A binder to this site on Burkholderia's type III secretion protein HrpB7 faced a mixed chemical problem: covering exposed hydrophobic side chains on helices while accommodating the polar and charged groups among them. All structures and binding effects described here were computed, not measured.

Target sequence: MADANRHRIAALAHANARRIREIDSWRGELAARHDERAGLLARRAAKVGQIDGETRVIDGYQARVAQMTGSSEGFSIDAFNQCVRYIGVVTDRRRAMVAELAQLDGLIQGVDSEIARIQRDIARNTQRIDQCSERIAAIRQAIDLAREDAQDEENEEIATSRFIRARAAQG

Starting nanobody: QVQLQESGGGLVQPGGSLRLSCAASGDISRALNMGWYRQSPGKQRELVATIINVFGTDHVYSVKGRFTISRENAKNAWYLQMNSLKPEDTGVYYCHAIWGPNDDSWGQGTQVTVSS

A model of the two together, with the target as the first chain:
């Protein structure tokens, strides 16, 4: 009976040891996903800055167009068309950057989904470890109580035997 | 190459109005810009109005406040509404569109004559 309870505790402890190793592995994976996310966010921030820069370039050329068309001075059709062509070039370049930004957002969403999955797995195993640890504690308490009861019974038998022996010697 | 053809020109009295059309053989939504130009006798060709698409929004620039450029995608055409016409508005009116860095088109022109 004591040997059966010790085997039961050992099996539960082995299961908890396995779950702890799984949690440690998932924590490593989670750290990697957070590093990946940080890298993607840095790339996203850089791309936003590039998009803002292109927007300022376009704003400058639009101001030149407004000045040309609003001025009483003559202006070259060729110079005007060069401004328009360049607005087109920068606009196309900015559009490509916006598409890259959307692609980065999709990658970040995928990493966030994976982080959430790993966090759920860690939480599930943590709960299982807690439940298993409570069962181990209960079995150990039952063993300790049974040992104390057996020792108390032995002590009472010794005290009773010494009492009976002491009375018999008097007489 | 995308071809452009102007129409709507003619003879009009001072103070009158005309609406010029510019039809394209290709999809006008692809254009970086479109501009109306005029060439009066003895003078150089000059810009009258332009429409430039920036970030999906049309920006209109008119040199003459009496003239309004517009785009109608359903008819695949651009227009120039000319109001309060004066004799000095007489000339040949051309449409021009830029489709890409090395791709642009000029129309053949349409005559506008403002005379009593």
């Amino acid at each position: 009976m004591a040997d059966a309870n010790r085997h039961r505790i050992a099996a539960l402890a082995h299961a908890n040891a396995r779950r702890i190793r799984e949690i440690d592995s998932w924590r490593g994976e989670l750290a990697a996903r957070h590093d990946e996310r940080a890298g993607l966010l840095a790339r996203r921030a850089a791309k936003v800055g590039q998009i803002d820069g292109e927007t300022r370039v376009i704003d400058g050329y639009q101001a030149r167009v407004a000045q040309m068309t609003g001025s009483s001075e003559g202006f070259s059709i060729d110079a005007f068309n060069q401004c328009v062509r360049y607005i087109g070039v920068v606009t196309d370049r900015r559009r490509a950057m916006v598409a890259e930004l959307a692609q980065l957002d999709g990658l970040i969403q995928g990493v966030d989904s994976e982080i959430a999955r790993i966090q759920r797995d860690i939480a599930r195993n943590t709960q299982r470890i807690d439940q298993c640890s409570e069962r181990i504690a209960a079995i150990r308490q039952a063993i300790d109580l049974a040992r104390e009861d057996a020792q108390d019974e032995e002590n009472e038998e010794i005290a009773t035997s010494r009492f009976i022996r002491a009375r018999a010697a008097q007489g | 190459q995308v071809q452009l053809q102007e129409s709507g020109g003619g003879l009009v009295q001072p103070g009158g109005s005309l609406r010029l059309s510019c039809a394209a053989s290709g999809d006008i939504s692809r254009a970086l810009n479109m501009g109306w130009y005029r060439q009066s006798p003895g003078k150089q060709r000059e810009l009258v109005a332009t429409i430039i698409n920036v970030f999906g929004t049309d920006h209109v620039y008119s040199v003459k406040g009496r003239f309004t450029i517009s785009r109608e995608n359903a008819k695949n055409a651009w227009y120039l509404q000319m109001n309060s016409l004066k004799p000095e508005d007489t000339g040949v009116y051309y449409c021009h569109a830029i489709w890409g860095p090395n791709d642009d088109s000029w129309g053949q022109g349409t005559q506008v004559t403002v005379s009593s």

Numbering is sequential along each chain, not by antibody convention. Each trial modified the reference, the best design up to that point, and its changes were discarded unless stated otherwise.

## Trial 1: CDR2 and CDR3

Phe55→Asn + Ile98→Val + Pro101→Asn altered three nonpolar binder residues. Phe55 had touched target Ile58, Thr91 and Arg94; Ile98, target Asn81, Val84 and Arg85; and Pro101, target Arg85 and Val89. Predicted binding was much weaker. No reliable pose emerged, perhaps because too much hydrophobic surface was removed.

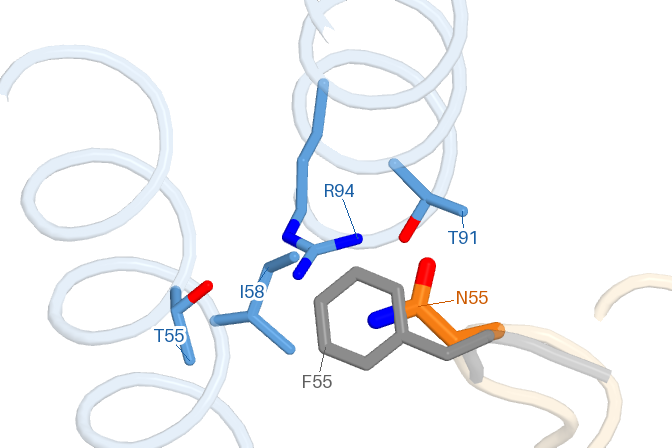
Phe55→Asn, with the old side chain gray, the new orange, and target Thr55, Ile58, Thr91 and Arg94 blue. Only one of the repeated predictions is pictured each time, with dashes for its possible hydrogen bonds; the discussion ignores those that don't recur across predictions.

## Trial 2: Valine and glutamine

Ile52→Val + Phe55→Gln shortened the residue lying against target Val65 and Val84 and replaced the ring beside target Ile58. The pair was predicted to be strongly deleterious. The binder could not be placed confidently, possibly reflecting poorer packing at both spots.

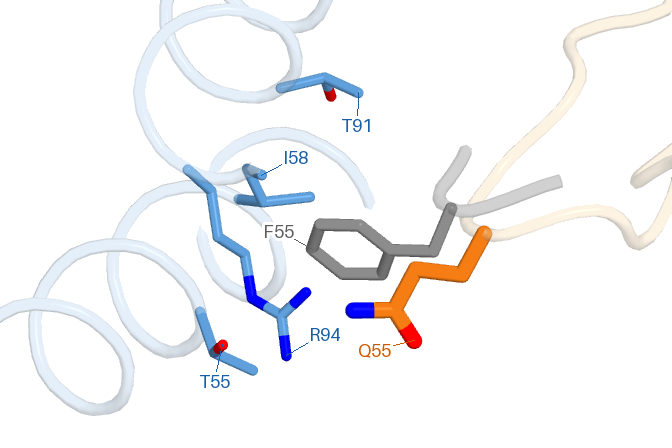
Phe55→Gln, overlaid on the earlier pose, near target Ile58, Thr91 and Arg94.

## Trial 3: Two hydroxyls

Phe55→Tyr + Asp104→Thr added a hydroxyl to that same ring and removed the carboxylate paired with target Arg85. The variant underperformed badly in silico. Its pose was uncertain, and either the lost salt bridge or the larger, more polar ring could have been responsible.

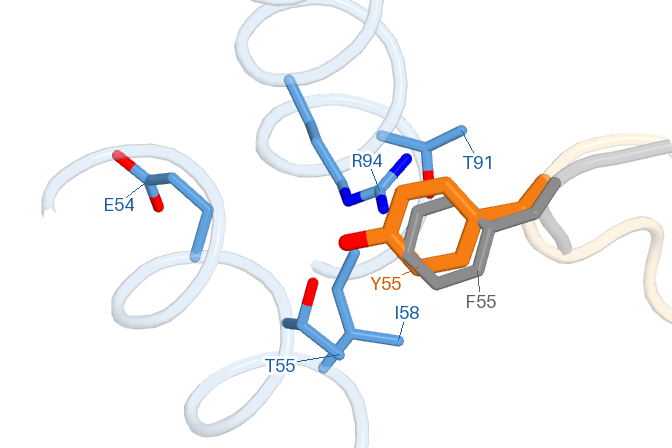
Phe55→Tyr, overlaid on the earlier pose, near target Glu54, Ile58, Thr91 and Arg94.

## Trial 4: All three loops

In Asn33→Gly + Phe55→Ile + Asn102→Tyr, the outgoing Asn33 had rested on target Val84 and Phe55 on the target's Ile58 patch, while Asn102 only grazed target Arg85. The combination was predicted to improve binding and became the reference.

Ile55 kept contact with target Ile58 and Arg94, and binder Val54 gained target Ile87. Gly33 hardly reached the target, and Tyr102 had no consistent partner. Smaller residues at 33 and 55 may have let CDR2 settle closer, but no change was tested alone.

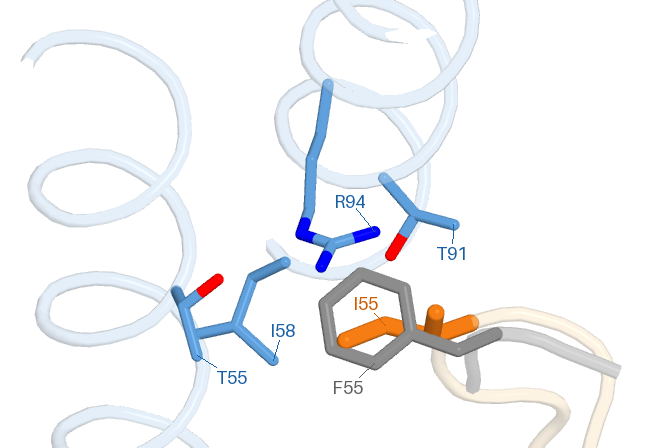
Phe55→Ile beside target Thr55, Ile58, Thr91 and Arg94.

## Trial 5: Size and charge

Gly33→Met + Val54→Leu + Asp104→Asn added bulk near target Val84, enlarged the residue touching target Gln62 and Ile87, and neutralized the partner of target Arg85. The modelled interaction got much weaker. With no dependable pose, crowding and charge loss both remained plausible causes.

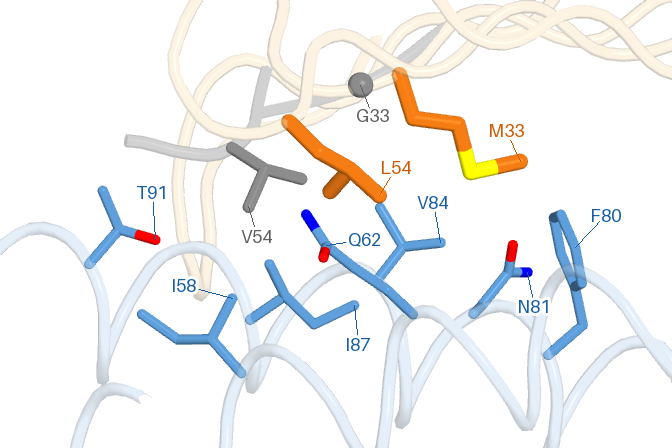
Val54→Leu and Gly33→Met near target Gln62, Val84 and Ile87.

## Trial 6: Three polar residues

Gly33→Arg + Val54→Ser + Pro101→Asn changed the glycine near target Val84, the valine on target Gln62 and Ile87, and the proline whose backbone bonded to target Arg85. This was predicted to impair binding severely. No clear pose formed; polar groups may have suited the hydrophobic patch poorly.

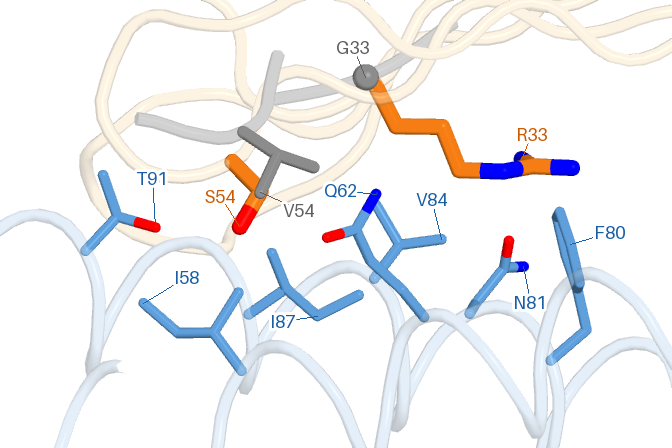
Val54→Ser and Gly33→Arg, overlaid on the earlier pose, near target Gln62, Val84 and Ile87.

## Trial 7: A ring at 52

Ile52→Tyr alone replaced the branched side chain contacting target Val65 and Val84. Predicted binding was weaker. Tyr52 still touched both valines, but binder Tyr61 lost its packing against target Val65 and Ala66, gaining a hydrogen bond to the backbone of target Thr69. Binder Val63 also parted from that threonine. The ring probably fitted at its neighbours' expense.

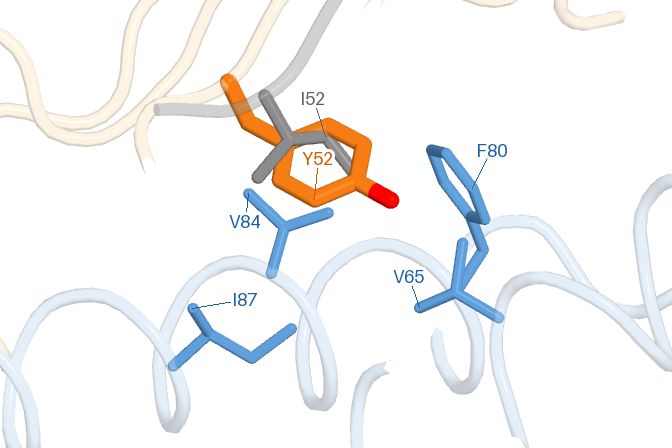
Ile52→Tyr among target Val65, Phe80, Val84 and Ile87.

## Trial 8: Two isoleucines

Ile52→Leu + Ile55→Gly reshaped the contact with the two target valines and deleted the side chain resting on target Ile58 and Arg94. The pair was predicted to be highly deleterious. Leu52 retained both valines, whereas Gly55 merely brushed target Thr91 and Arg94, and binder Pro101 lost its backbone bond to target Arg85. Lost packing at 55 seemed the likelier cause, though it was not isolated.

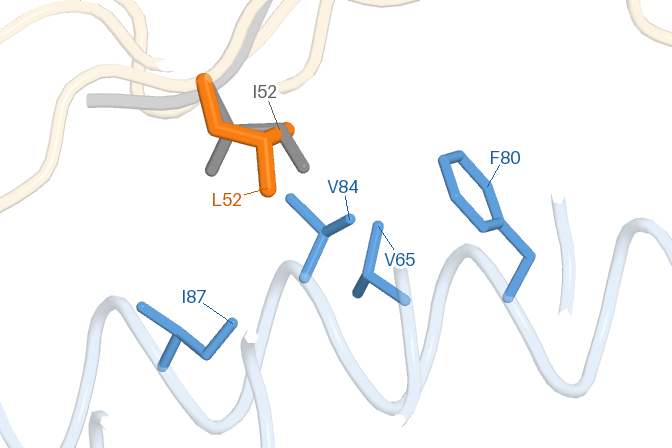
Ile52→Leu among target Val65, Phe80, Val84 and Ile87.

## Trial 9: Three leucines

Gly33→Leu + Ile52→Leu + Asp104→Leu replaced two residues near target Val84 and the acid paired with target Arg85. The design fell far behind the reference in silico. Its placement was unresolved; added hydrophobicity apparently could not offset crowding or a missing salt bridge.

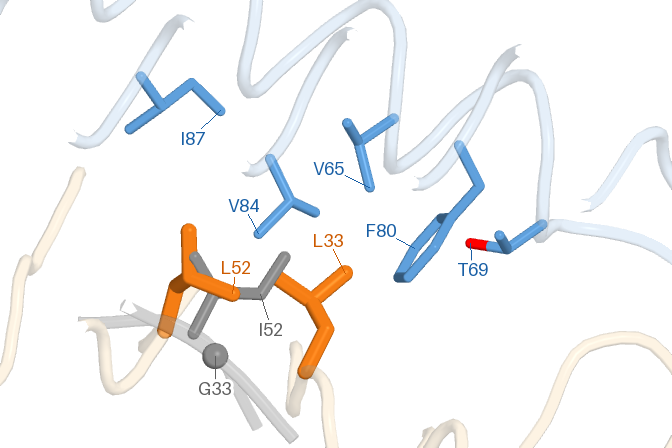
Ile52→Leu and Gly33→Leu near target Val65, Phe80 and Val84.

## Trial 10: Positions 32, 55 and 98

Leu32→Phe + Ile55→Gln + Ile98→Glu changed residues contacting, respectively, target Gly88, target Ile58 and Arg94, and target Asn81, Val84 and Arg85. Predicted binding weakened sharply. No trustworthy pose resulted. Burying an amide or carboxylate means stripping away water, a cost that may have contributed.

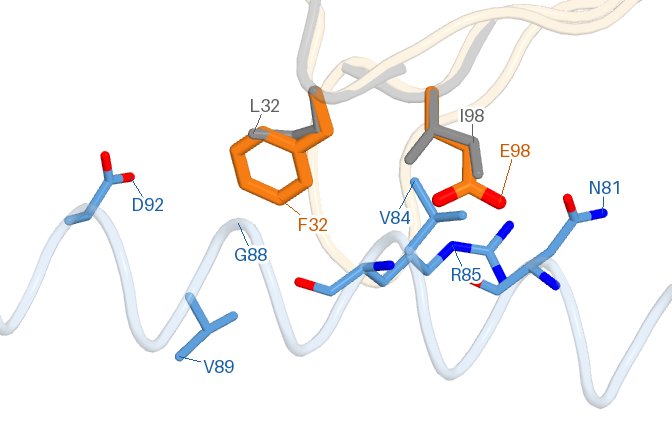
Ile98→Glu and Leu32→Phe, overlaid on the earlier pose, near target Val84, Arg85 and Gly88.

## Trial 11: Relocating an acid

Thr50→Asp + Ile98→Leu + Asp104→Gly altered the contact with target Phe80 and two contacts with target Arg85. The changes were predicted to impair binding greatly. The pose was indeterminate, but a charge beside a phenyl ring and a deleted salt bridge were both plausible liabilities.

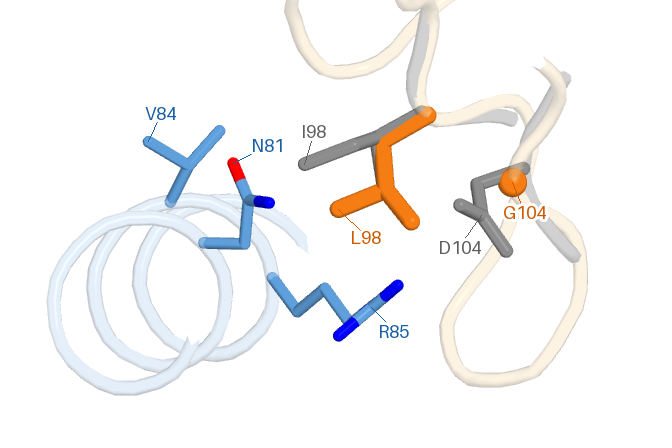
Ile98→Leu and Asp104→Gly, overlaid on the earlier pose, near target Asn81, Val84 and Arg85.

## Trial 12: Positions 33, 52 and 100

Gly33→Glu + Ile52→Met + Gly100→Val replaced glycines that skimmed target Val84 and Arg85, along with the isoleucine on the target's valine pair. The modelled interaction became far weaker. No convincing pose was found; one possible reason was a bulky acid facing nonpolar target Val84.

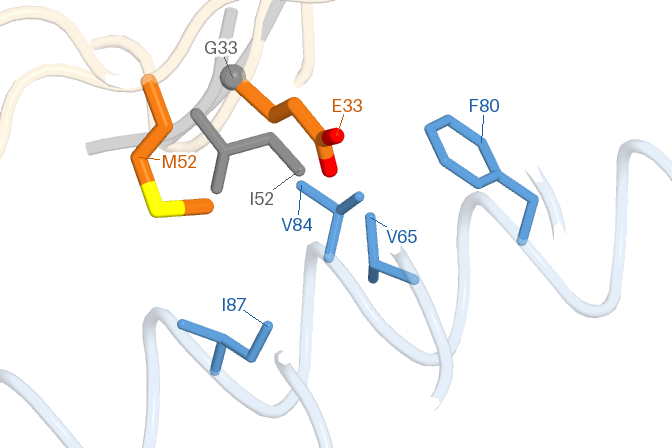
Ile52→Met and Gly33→Glu, overlaid on the earlier pose, near target Val65, Phe80 and Val84.

## Trial 13: A ring at 100

Gly100→Tyr gave a large side chain to a position that had scarcely touched target Arg85. It was predicted to be beneficial and was carried forward. Tyr100 packed against target Asp92 and hydrogen-bonded to it. This apparently outweighed three losses: binder Leu47 on target Phe80, binder Val63 on target Thr69, and the bond from binder Pro101 to target Arg85.

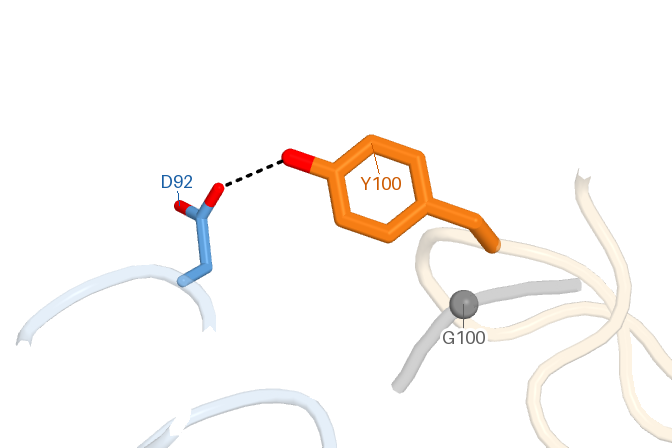
Gly100→Tyr beside target Asp92.

## Trial 14: Relocating a tyrosine

Leu32→Tyr + Tyr100→Ser replaced the leucine on target Gly88 and the tyrosine bonded to target Asp92. The variant outperformed the reference in silico and succeeded it.

Tyr32 took over the hydrogen bond to target Asp92 and also lay along target Arg85, Gly88 and Val89. Ser100 formed a backbone hydrogen bond with target Arg85. Binder Tyr37 bonded to target Asn81, the backbone of binder Ile55 bonded to target Thr91, and binder Leu47 regained target Phe80. Lacking a side chain, target Gly88 probably offered the ring a flat seat, although either change could have contributed.

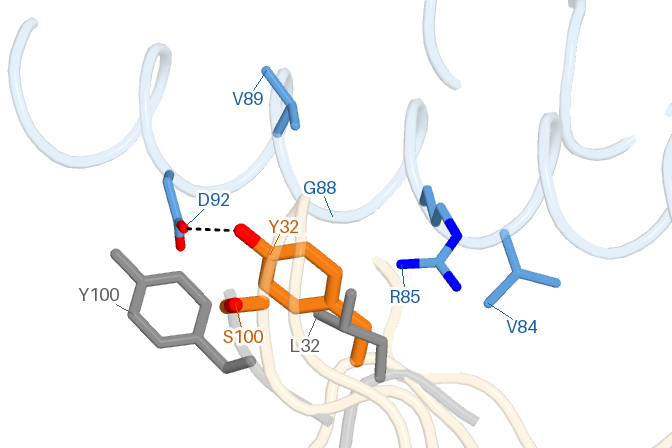
Leu32→Tyr and Tyr100→Ser near target Arg85, Gly88, Val89 and Asp92.

## Trial 15: Positions 56, 59 and 104

In Gly56→Leu + His59→Tyr + Asp104→Ser, the glycine had grazed target Thr91, the histidine had hydrogen-bonded to target Gln62, and the aspartate had paired with target Arg85. Predicted binding was far weaker. The pose was too uncertain to interpret, though disturbing two polar contacts could have explained this.

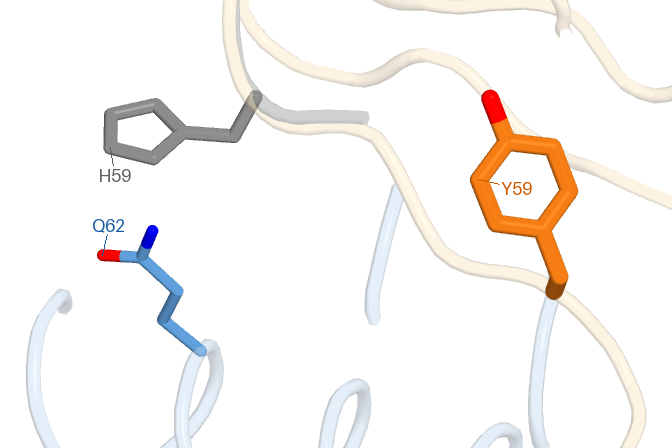
His59→Tyr, overlaid on the earlier pose, beside target Gln62.

## Trial 16: Two acids and a leucine

Gly33→Glu + Thr50→Leu + Ser100→Asp changed residues facing target Val84, Phe80 and Arg85, respectively. The set was predicted to be severely deleterious. The binder adopted a different pose, with Glu33 pairing with target Arg8, Asp100 with target Arg19 and Arg128, and Leu50 just reaching target Ala4 and Arg8. The move suggested a poor match to the original site, for which new salt bridges did not compensate.

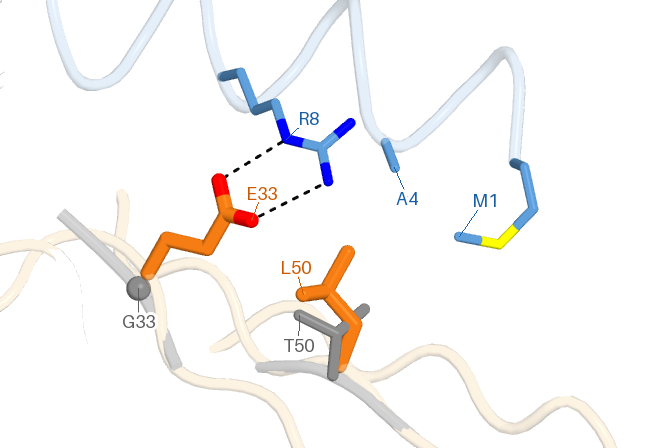
Thr50→Leu and Gly33→Glu near target Met1, Ala4 and Arg8, with the old binder overlaid on the new pose.

## Trial 17: An acid at 32

Tyr32→Glu replaced the ring spanning target Arg85, Gly88, Val89 and Asp92. The modelled interaction got weaker. Glu32 sat close to the like charge of target Asp92, and hydrogen bonds from binder Tyr37, Ile55 and Ser100 disappeared. Repulsion and lost packing probably acted together.

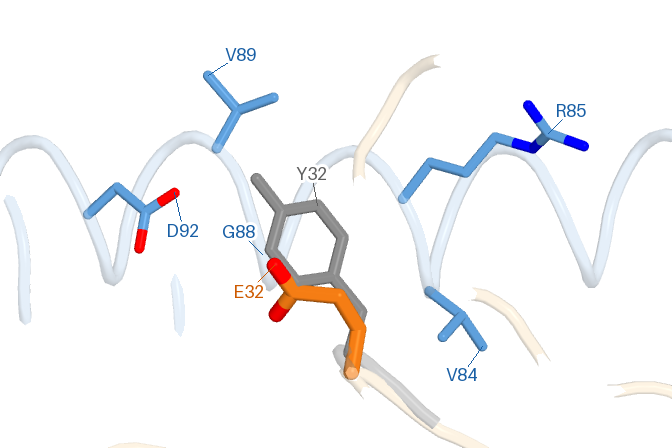
Tyr32→Glu near target Arg85, Gly88, Val89 and Asp92.

## What the predictions favored

The best design came from trial 14 and carried Leu32→Tyr + Asn33→Gly + Phe55→Ile + Gly100→Ser + Asn102→Tyr. It far outperformed the start in silico, with moderate confidence in its modelled interface.

Final sequence: QVQLQESGGGLVQPGGSLRLSCAASGDISRAYGMGWYRQSPGKQRELVATIINVIGTDHVYSVKGRFTISRENAKNAWYLQMNSLKPEDTGVYYCHAIWSPYDDSWGQGTQVTVSS

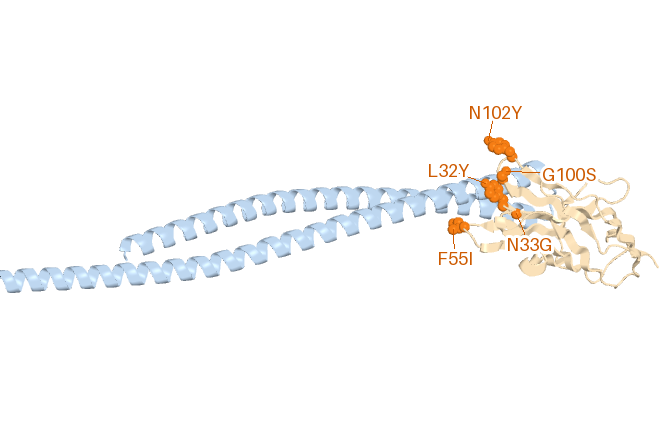
The final complex, with the target pale blue, the binder pale orange, and side chains differing from the start as orange spheres.

The predictions favored an aliphatic core of binder Ile52, Val54, Ile55 and Ile98 over target Ile58, Val65, Val84 and Ile87, flanked by framework Tyr37, Leu47 and Tyr61, which were never varied. Around it they favored complementary polar groups: binder Tyr32 lying over target Gly88 to reach Asp92, and binder Asp104 and the CDR3 backbone holding target Arg85.

Single changes argued against tyrosine at binder position 52 and glutamate at 32. Combined changes argued, less specifically, against large residues at 33, polar residues or glycine at 55, and removing the acid at 104.